User: The target is the bacterial ribonuclease VapC: MKYLLDTNIVAYIIKKRPLEVLHKLQSLDWTEIAISSIVVAELWYGVEKSQLKEQNKTALEAFLRPFTVLDFDTQAAEAYASIRADLESKGKIIGANDLLISAHALSHGLILVTNNTKEFDRVGGLQIENWITNE

The starting antibody Fv is: VH: QVQLQESGPGLVKPSQTLSLTCSFSGFSLSTDKEGVGWIRQPSGKGLEWLAHILWNDDKSYNPSLKSRLTISKDTSKNQVSLKITSVTAADTAVYFCAHLDYKFGKFDYWGQGTLVTVSS VL: DIQMTQSTSSLSASVGDRVTITCRASQSILYFLNWYQQKPGKAVKLLIYYALKLHSGVPSRFSGSGSGTDYTLTISSLQQEDFATYFCQQAFSTPYTFGQGTKLEIK

Predicted complex (target, then binder):
């Protein structure tokens, strides 16, 4: 287990099918890739709000099948508390779900895969990769 | 070593029930996201997925035959069974069972197949 | 139901040729496309899964490509043992469906 995918990367893969992300996935063992249950909650929320609920449900169920979904455990909760307190003391708060996802990645020593690098860069010690770079 | 073998009646009369058994070794249907599927091939034609059963007993059927199909498993015997009711000549085919990796919906190990002929 | 179309039912080629077999889905299948090889008297073999991944033990001359609705199996240098029928299969949603097959005949 090496990577944790954020919500925006999953949405991007489903909608745009970028060759650069596909190439990266082709080079990896599927056991190296995880998705947080927090991300799964956000993705299902997006399905519930959509006008094409049945189509989007089918696509999300299919997409999730190859990946490991990690439950947000007590280690992640302890990391969340520490990170939140630190960021608040510095006036650098980030979005609530992004904080949970950051803590989940940190607590398991995973690299967070995201295209929202500016927000997640505020989290100390978090390793980040953007698989959707312009380069 | 994963192995699967089909057994069946060979000849079935129209309107009867076709019963097939898949005996397997080298894996257990208690392992997460694994299953066994049934695929058939009429002579000179393509492959048609019929049904599968997963480790958690979830079942899926081809809707073109769904009311006629019943899939079940016996994990103590490492067997999966398929029944097809009210058979016709259109059900004449080679029947395969195969290991299913549900994560990718791939059939990575297949039995040799068993011919079933529906004839009066 | 998702229909899978292999536009070529039969293809002839010589040993050493590069061979391409195509498969089209009636809707996007998000890389959930598997390729199989069938020879008379032999068990069906999985070659490629998730559009691009080589199944264990399959020779590296086999490769897959494509996305969305259009997918391709390529054999980079055809060998005598590659004489077979090739099927694509979508695994996006049940019912899982197969293409009608492409029979590869070696000249």

Where do they meet?

Reply: At a mostly helical site on the target, including Leu22, Gln26, Trp30 and the stretch from Thr58 to Pro66. The structures and all effects on binding are computed predictions, not measurements. Numbering is sequential along each chain, and residues given no heavy-chain or light-chain label are the target's.

User: What happens with heavy-chain tyrosine 102 to arginine and heavy-chain glycine 105 to isoleucine?

Reply: Both sit in CDR-H3. The tyrosine lies against target Arg65 and hydrogen-bonds to it through its own backbone, while the glycine grazes it. The variant is predicted to bind far worse and has no reliable pose. Charge repulsion or crowding could be responsible.

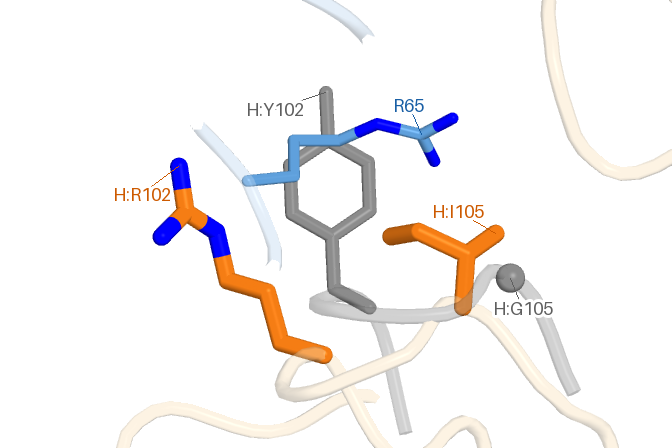
Heavy-chain tyrosine 102 to arginine and glycine 105 to isoleucine, overlaid on the earlier pose by Arg65, with old side chains gray, new ones orange and target residues blue. Throughout, dashed lines are the polar contacts of just the one model drawn; a bond that most other predictions lack is treated as absent in the text.

User: And heavy-chain glycine 105 to aspartate with light-chain phenylalanine 32 to isoleucine?

Reply: The glycine skims Arg65, and the CDR-L1 phenylalanine covers Ala62, Phe63, Arg65 and Pro66. This pair is inferior by the score. Aspartate forms a salt bridge with Arg65, but isoleucine keeps only Ala62, and light-chain Ala91 loses its backbone hydrogen bond to Arg65. Those losses seem to outweigh the charge pairing.

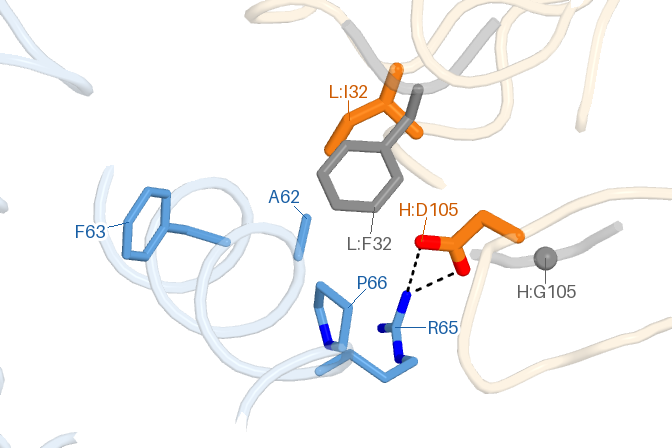
Light-chain phenylalanine 32 to isoleucine and heavy-chain glycine 105 to aspartate, with Ala62, Phe63, Arg65 and Pro66.

User: What about light-chain phenylalanine 92 to serine?

Reply: This CDR-L3 residue rests on Thr58, Ala59 and Ala62, and its backbone hydrogen-bonds to Arg65. Predicted binding is worse. Serine hardly reaches Ala62 and Arg65, and is probably too small to cover that helix face.

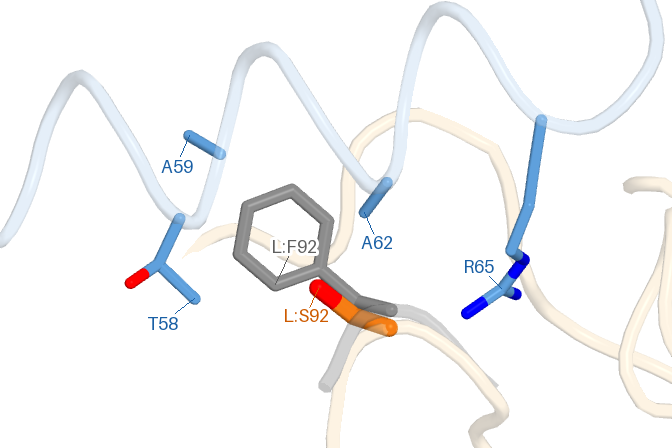
Light-chain phenylalanine 92 to serine, with Thr58, Ala59, Ala62 and Arg65.

User: Heavy-chain tyrosine 102 to isoleucine, plus light-chain phenylalanine 92 to histidine?

Reply: Both original residues hydrogen-bond to Arg65 through their backbones, and the phenylalanine also covers Thr58, Ala59 and Ala62. By the score, the variant is far inferior. Its placement is uncertain, so contacts cannot explain the drop.

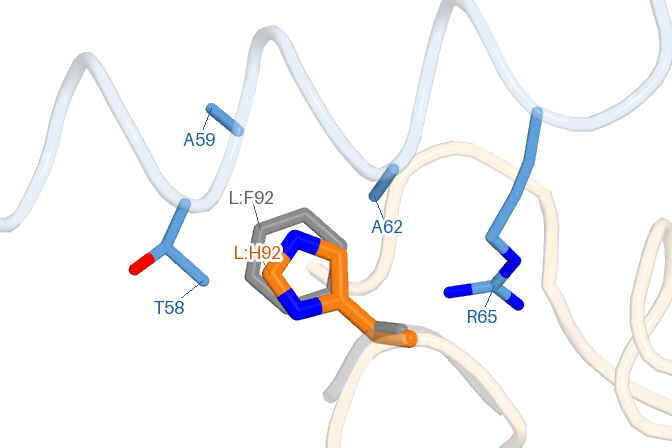
Light-chain phenylalanine 92 to histidine, beside Thr58, Ala59, Ala62 and Arg65.

User: How do heavy-chain tyrosine 102 to aspartate and heavy-chain phenylalanine 104 to leucine fare?

Reply: The tyrosine meets Arg65, while the phenylalanine, also in CDR-H3, leans on Trp30 and Pro66. The pair is predicted to bind far worse, and no trustworthy pose emerges. Removing both rings may cost the loop much of its packing surface.

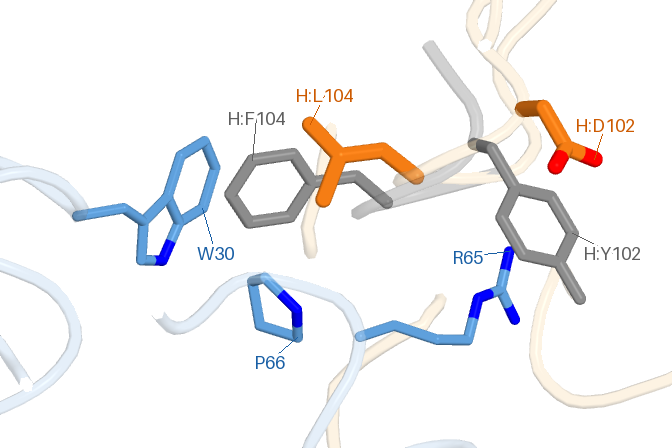
Heavy-chain phenylalanine 104 to leucine and tyrosine 102 to aspartate, with Trp30, Arg65 and Pro66.

User: And heavy-chain lysine 103 to arginine with light-chain leucine 52 to lysine?

Reply: The CDR-H3 lysine contacts Arg65 and Pro66, and the CDR-L2 leucine contacts Gln26. This variant is superior by the score and becomes the working design. Arginine lies against Trp30 and Pro66, the new lysine only brushes Gln26, and light-chain Tyr50 leaves Trp30. Arginine's flat guanidinium group may suit the tryptophan ring, though neither substitution is tested alone.

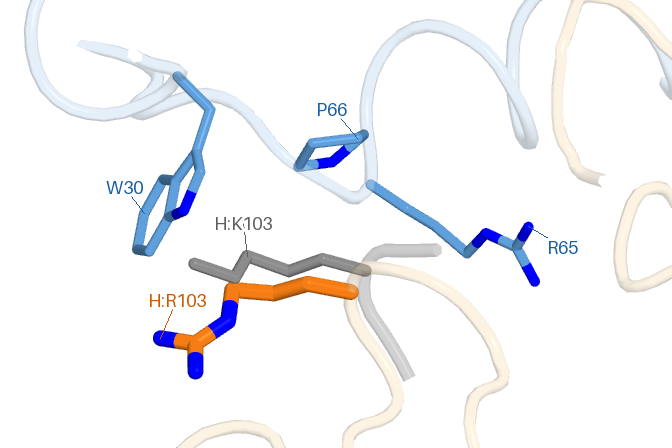
Heavy-chain lysine 103 to arginine, with Trp30, Arg65 and Pro66.

User: What of light-chain serine 28 to aspartate and light-chain phenylalanine 32 to proline?

Reply: In the working design, the CDR-L1 serine hydrogen-bonds to Lys16, and the phenylalanine touches Ala62, Arg65 and Pro66. The score is about level, so neither is kept. Proline scarcely touches Ala62, but aspartate forms a salt bridge with Lys16, and light-chain Tyr50 gains contacts with Trp30 and the Ala62 backbone. Such gains may offset the missing ring.

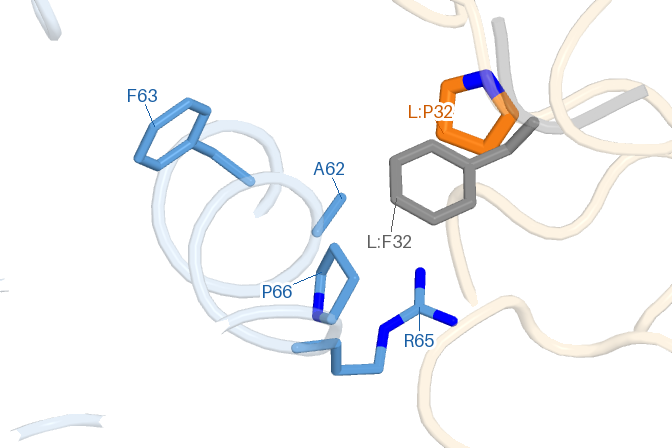
Light-chain phenylalanine 32 to proline, with Ala62, Phe63, Arg65 and Pro66.

User: Heavy-chain tyrosine 102 to glutamine, together with light-chain tyrosine 31 to lysine?

Reply: The first tyrosine rests on Arg65, and the second, in CDR-L1, on Leu22 and Gln26. Binding is predicted to be far worse. Without a dependable pose, the cause stays open.

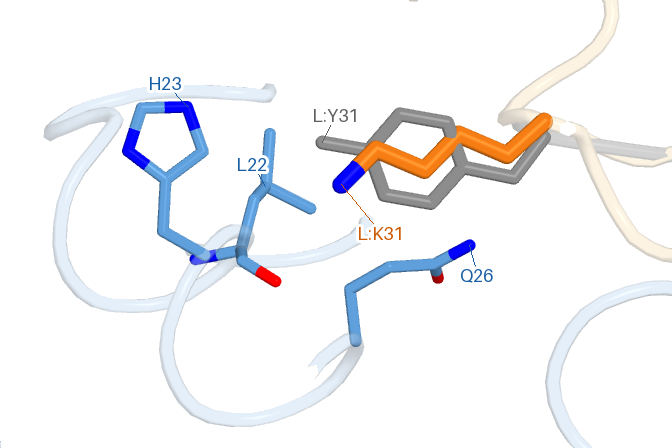
Light-chain tyrosine 31 to lysine, overlaid on the earlier pose near Leu22, His23 and Gln26.

User: Suppose a round pairs heavy-chain tyrosine 102 to glutamine with heavy-chain arginine 103 to phenylalanine?

Reply: The tyrosine contacts Arg65, and the arginine contacts Trp30 and Pro66. The result is far inferior by the score and cannot be placed reliably. Every variant lacking this tyrosine fares similarly, which suggests it matters, although each carries a second substitution.

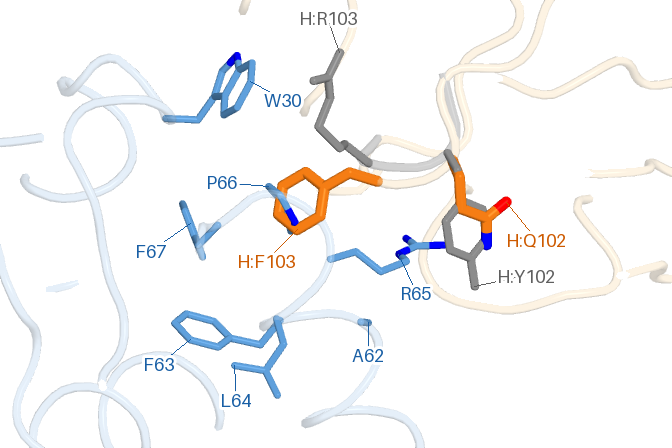
Heavy-chain arginine 103 to phenylalanine and tyrosine 102 to glutamine, overlaid on the earlier pose near Trp30 and Ala62 through Phe67.

User: What does heavy-chain phenylalanine 104 to leucine do alone?

Reply: The ring sits against Trp30 and Pro66. With leucine, the design is predicted to bind far worse. Leucine still reaches both, but heavy-chain Arg103 loses Trp30 and light-chain Phe32 loses Arg65. Although other contacts form, the flat ring probably supports the surrounding packing better than a branched side chain.

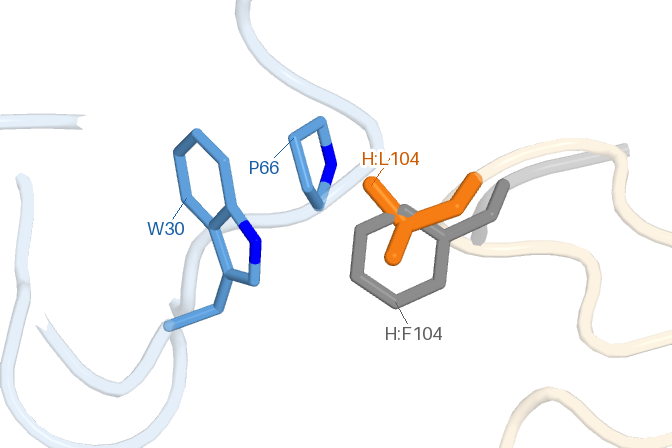
Heavy-chain phenylalanine 104 to leucine, with Trp30 and Pro66.

User: And heavy-chain arginine 103 to glutamine with light-chain phenylalanine 32 to methionine?

Reply: The arginine touches Trp30 and Pro66, and the phenylalanine Ala62, Arg65 and Pro66. This round's variant is far inferior by the score. Losing two flat groups around Pro66 may be costly, but the pose is too uncertain to tell.

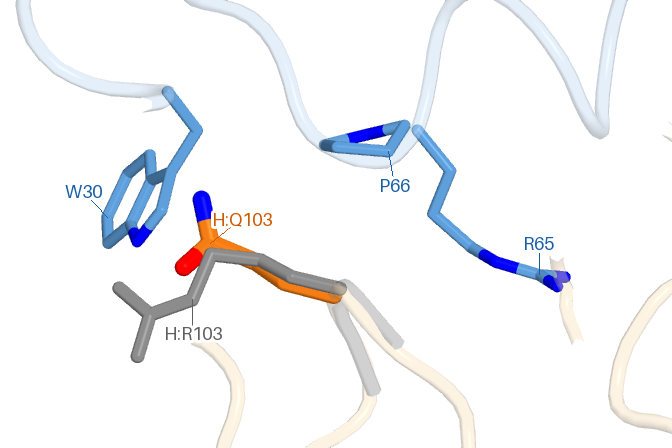
Heavy-chain arginine 103 to glutamine, with Trp30, Arg65 and Pro66.

User: Light-chain serine 28 to asparagine?

Reply: The serine hydrogen-bonds to Lys16. Predicted binding is essentially unchanged, and the working design stands. Asparagine only grazes Lys16, suggesting that the hydrogen bond contributes little.

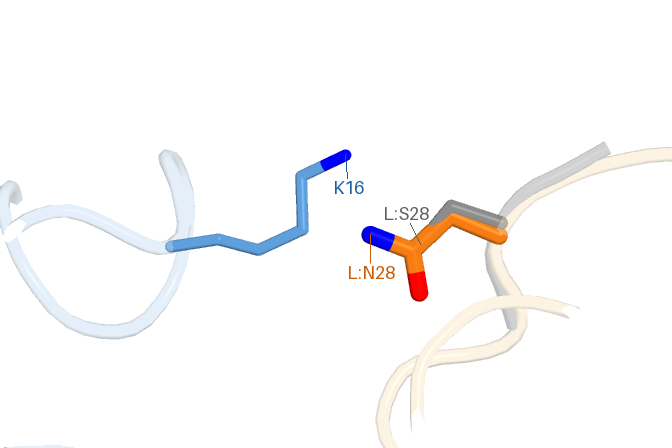
Light-chain serine 28 to asparagine, beside Lys16.

User: How about light-chain phenylalanine 92 to methionine?

Reply: The ring spans Thr58, Ala59 and Ala62. The two designs score about the same, so phenylalanine stays. Methionine retains both alanines, and unlike serine seems large and hydrophobic enough to cover them.

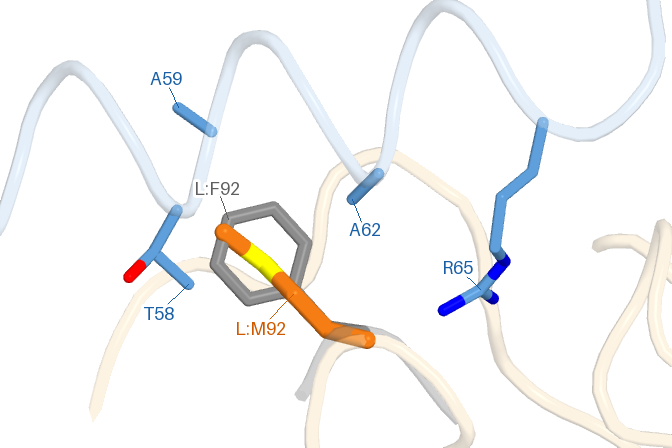
Light-chain phenylalanine 92 to methionine, with Thr58, Ala59, Ala62 and Arg65.

User: Light-chain lysine 53 to phenylalanine, plus light-chain alanine 91 to glycine?

Reply: The CDR-L2 lysine hydrogen-bonds to the backbone of Gln26 and Leu28, and the CDR-L3 alanine's backbone bonds to Arg65. The pair is predicted to bind worse. Glycine keeps its bond, while phenylalanine trades the lysine's bonds for packing against Gln26 and Trp30. Either that trade or a more flexible CDR-L3 could explain it.

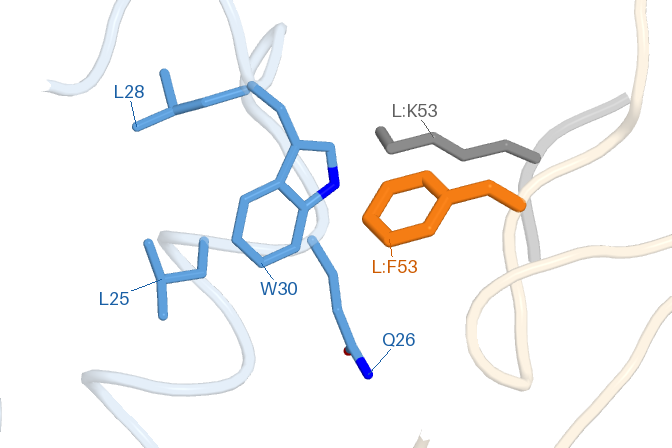
Light-chain lysine 53 to phenylalanine, with Leu25, Gln26, Leu28 and Trp30.

User: What about light-chain tyrosine 31 to valine?

Reply: The tyrosine lies against Leu22 and Gln26. Valine is far superior by the score and joins the working design. It touches the same residues, and neighbouring light-chain Phe32 gains contact with Phe63. A compact side chain may let the loop settle more snugly, though the contacts only partly explain so large a gain.

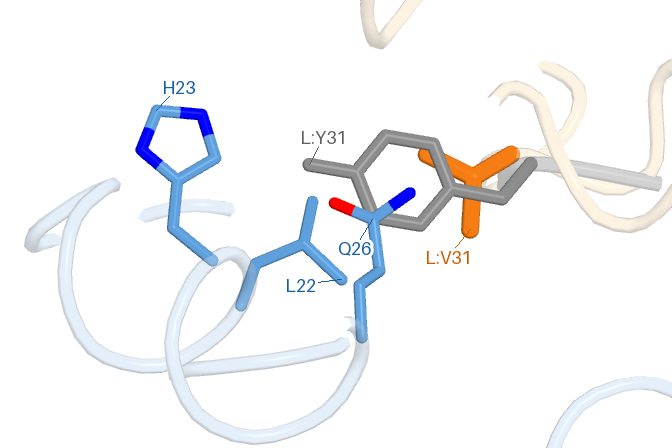
Light-chain tyrosine 31 to valine, with Leu22, His23 and Gln26.

User: And light-chain serine 28 to tryptophan?

Reply: The serine now just skims Lys16. The score hardly moves, so serine remains. Tryptophan rests on Ile14 and Lys16, but extra contact here appears to add little.

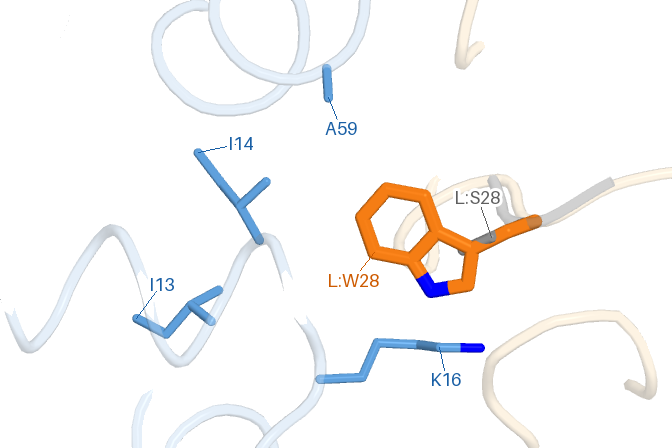
Light-chain serine 28 to tryptophan, with Ile13, Ile14, Lys16 and Ala59.

User: Heavy-chain lysine 33 to aspartate, with light-chain phenylalanine 32 to tryptophan?

Reply: The CDR-H1 lysine brushes Arg65, and the phenylalanine covers Ala62, Phe63, Arg65 and Pro66. Predicted binding is far worse. Aspartate makes no lasting target contact, tryptophan misses Phe63, and heavy-chain Tyr102 loses its backbone hydrogen bond to Arg65. The larger ring or the reversed charge may disturb the fit.

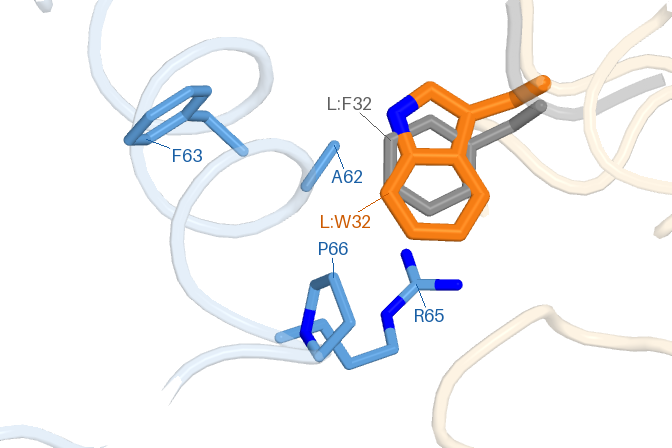
Light-chain phenylalanine 32 to tryptophan, with Ala62, Phe63, Arg65 and Pro66.

User: Which design ranks highest overall?

Reply: The one combining heavy-chain lysine 103 to arginine, light-chain leucine 52 to lysine and light-chain tyrosine 31 to valine. It is predicted to bind far better than the start, with a confidently modelled interface.

Its sequence is: VH: QVQLQESGPGLVKPSQTLSLTCSFSGFSLSTDKEGVGWIRQPSGKGLEWLAHILWNDDKSYNPSLKSRLTISKDTSKNQVSLKITSVTAADTAVYFCAHLDYRFGKFDYWGQGTLVTVSS VL: DIQMTQSTSSLSASVGDRVTITCRASQSILVFLNWYQQKPGKAVKLLIYYAKKLHSGVPSRFSGSGSGTDYTLTISSLQQEDFATYFCQQAFSTPYTFGQGTKLEIK

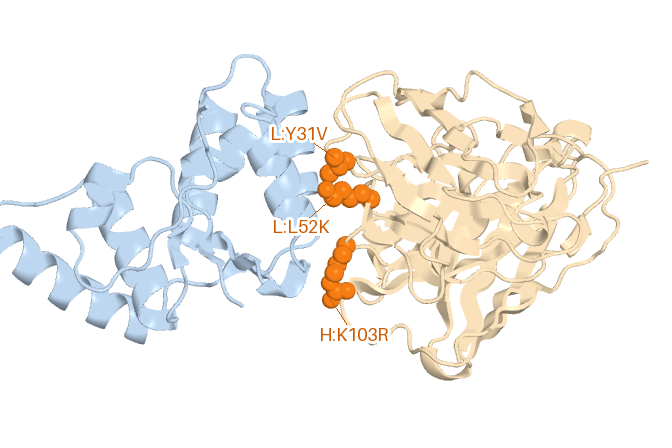
The whole final complex, with the target pale blue, the binder pale orange and side chains differing from the start as orange spheres.

User: So what does this target want from a binder?

Reply: The predictions favor flat side chains around target Trp30, Arg65 and Pro66, supplied by heavy-chain Tyr102, heavy-chain Arg103, heavy-chain Phe104 and light-chain Phe32. Of these, only heavy-chain Phe104 is tested alone. Target Arg65 also hydrogen-bonds to the backbone at heavy-chain 102 and light-chain 91 and 92.

On the light chain, they favor compact valine over tyrosine at 31, facing target Leu22 and Gln26, and a sizeable hydrophobic residue at 92, either phenylalanine or methionine. Light-chain Lys53 appears useful for bonding to the target's backbone, while light-chain 28 tolerates varied side chains.

They argue against leucine at heavy-chain 104, serine at light-chain 92 and, less directly, replacing heavy-chain Tyr102 or light-chain Phe32 without compensating contacts. A new salt bridge or a bigger side chain is no assurance of better predicted binding, especially when packing around target Arg65 and Pro66 is lost.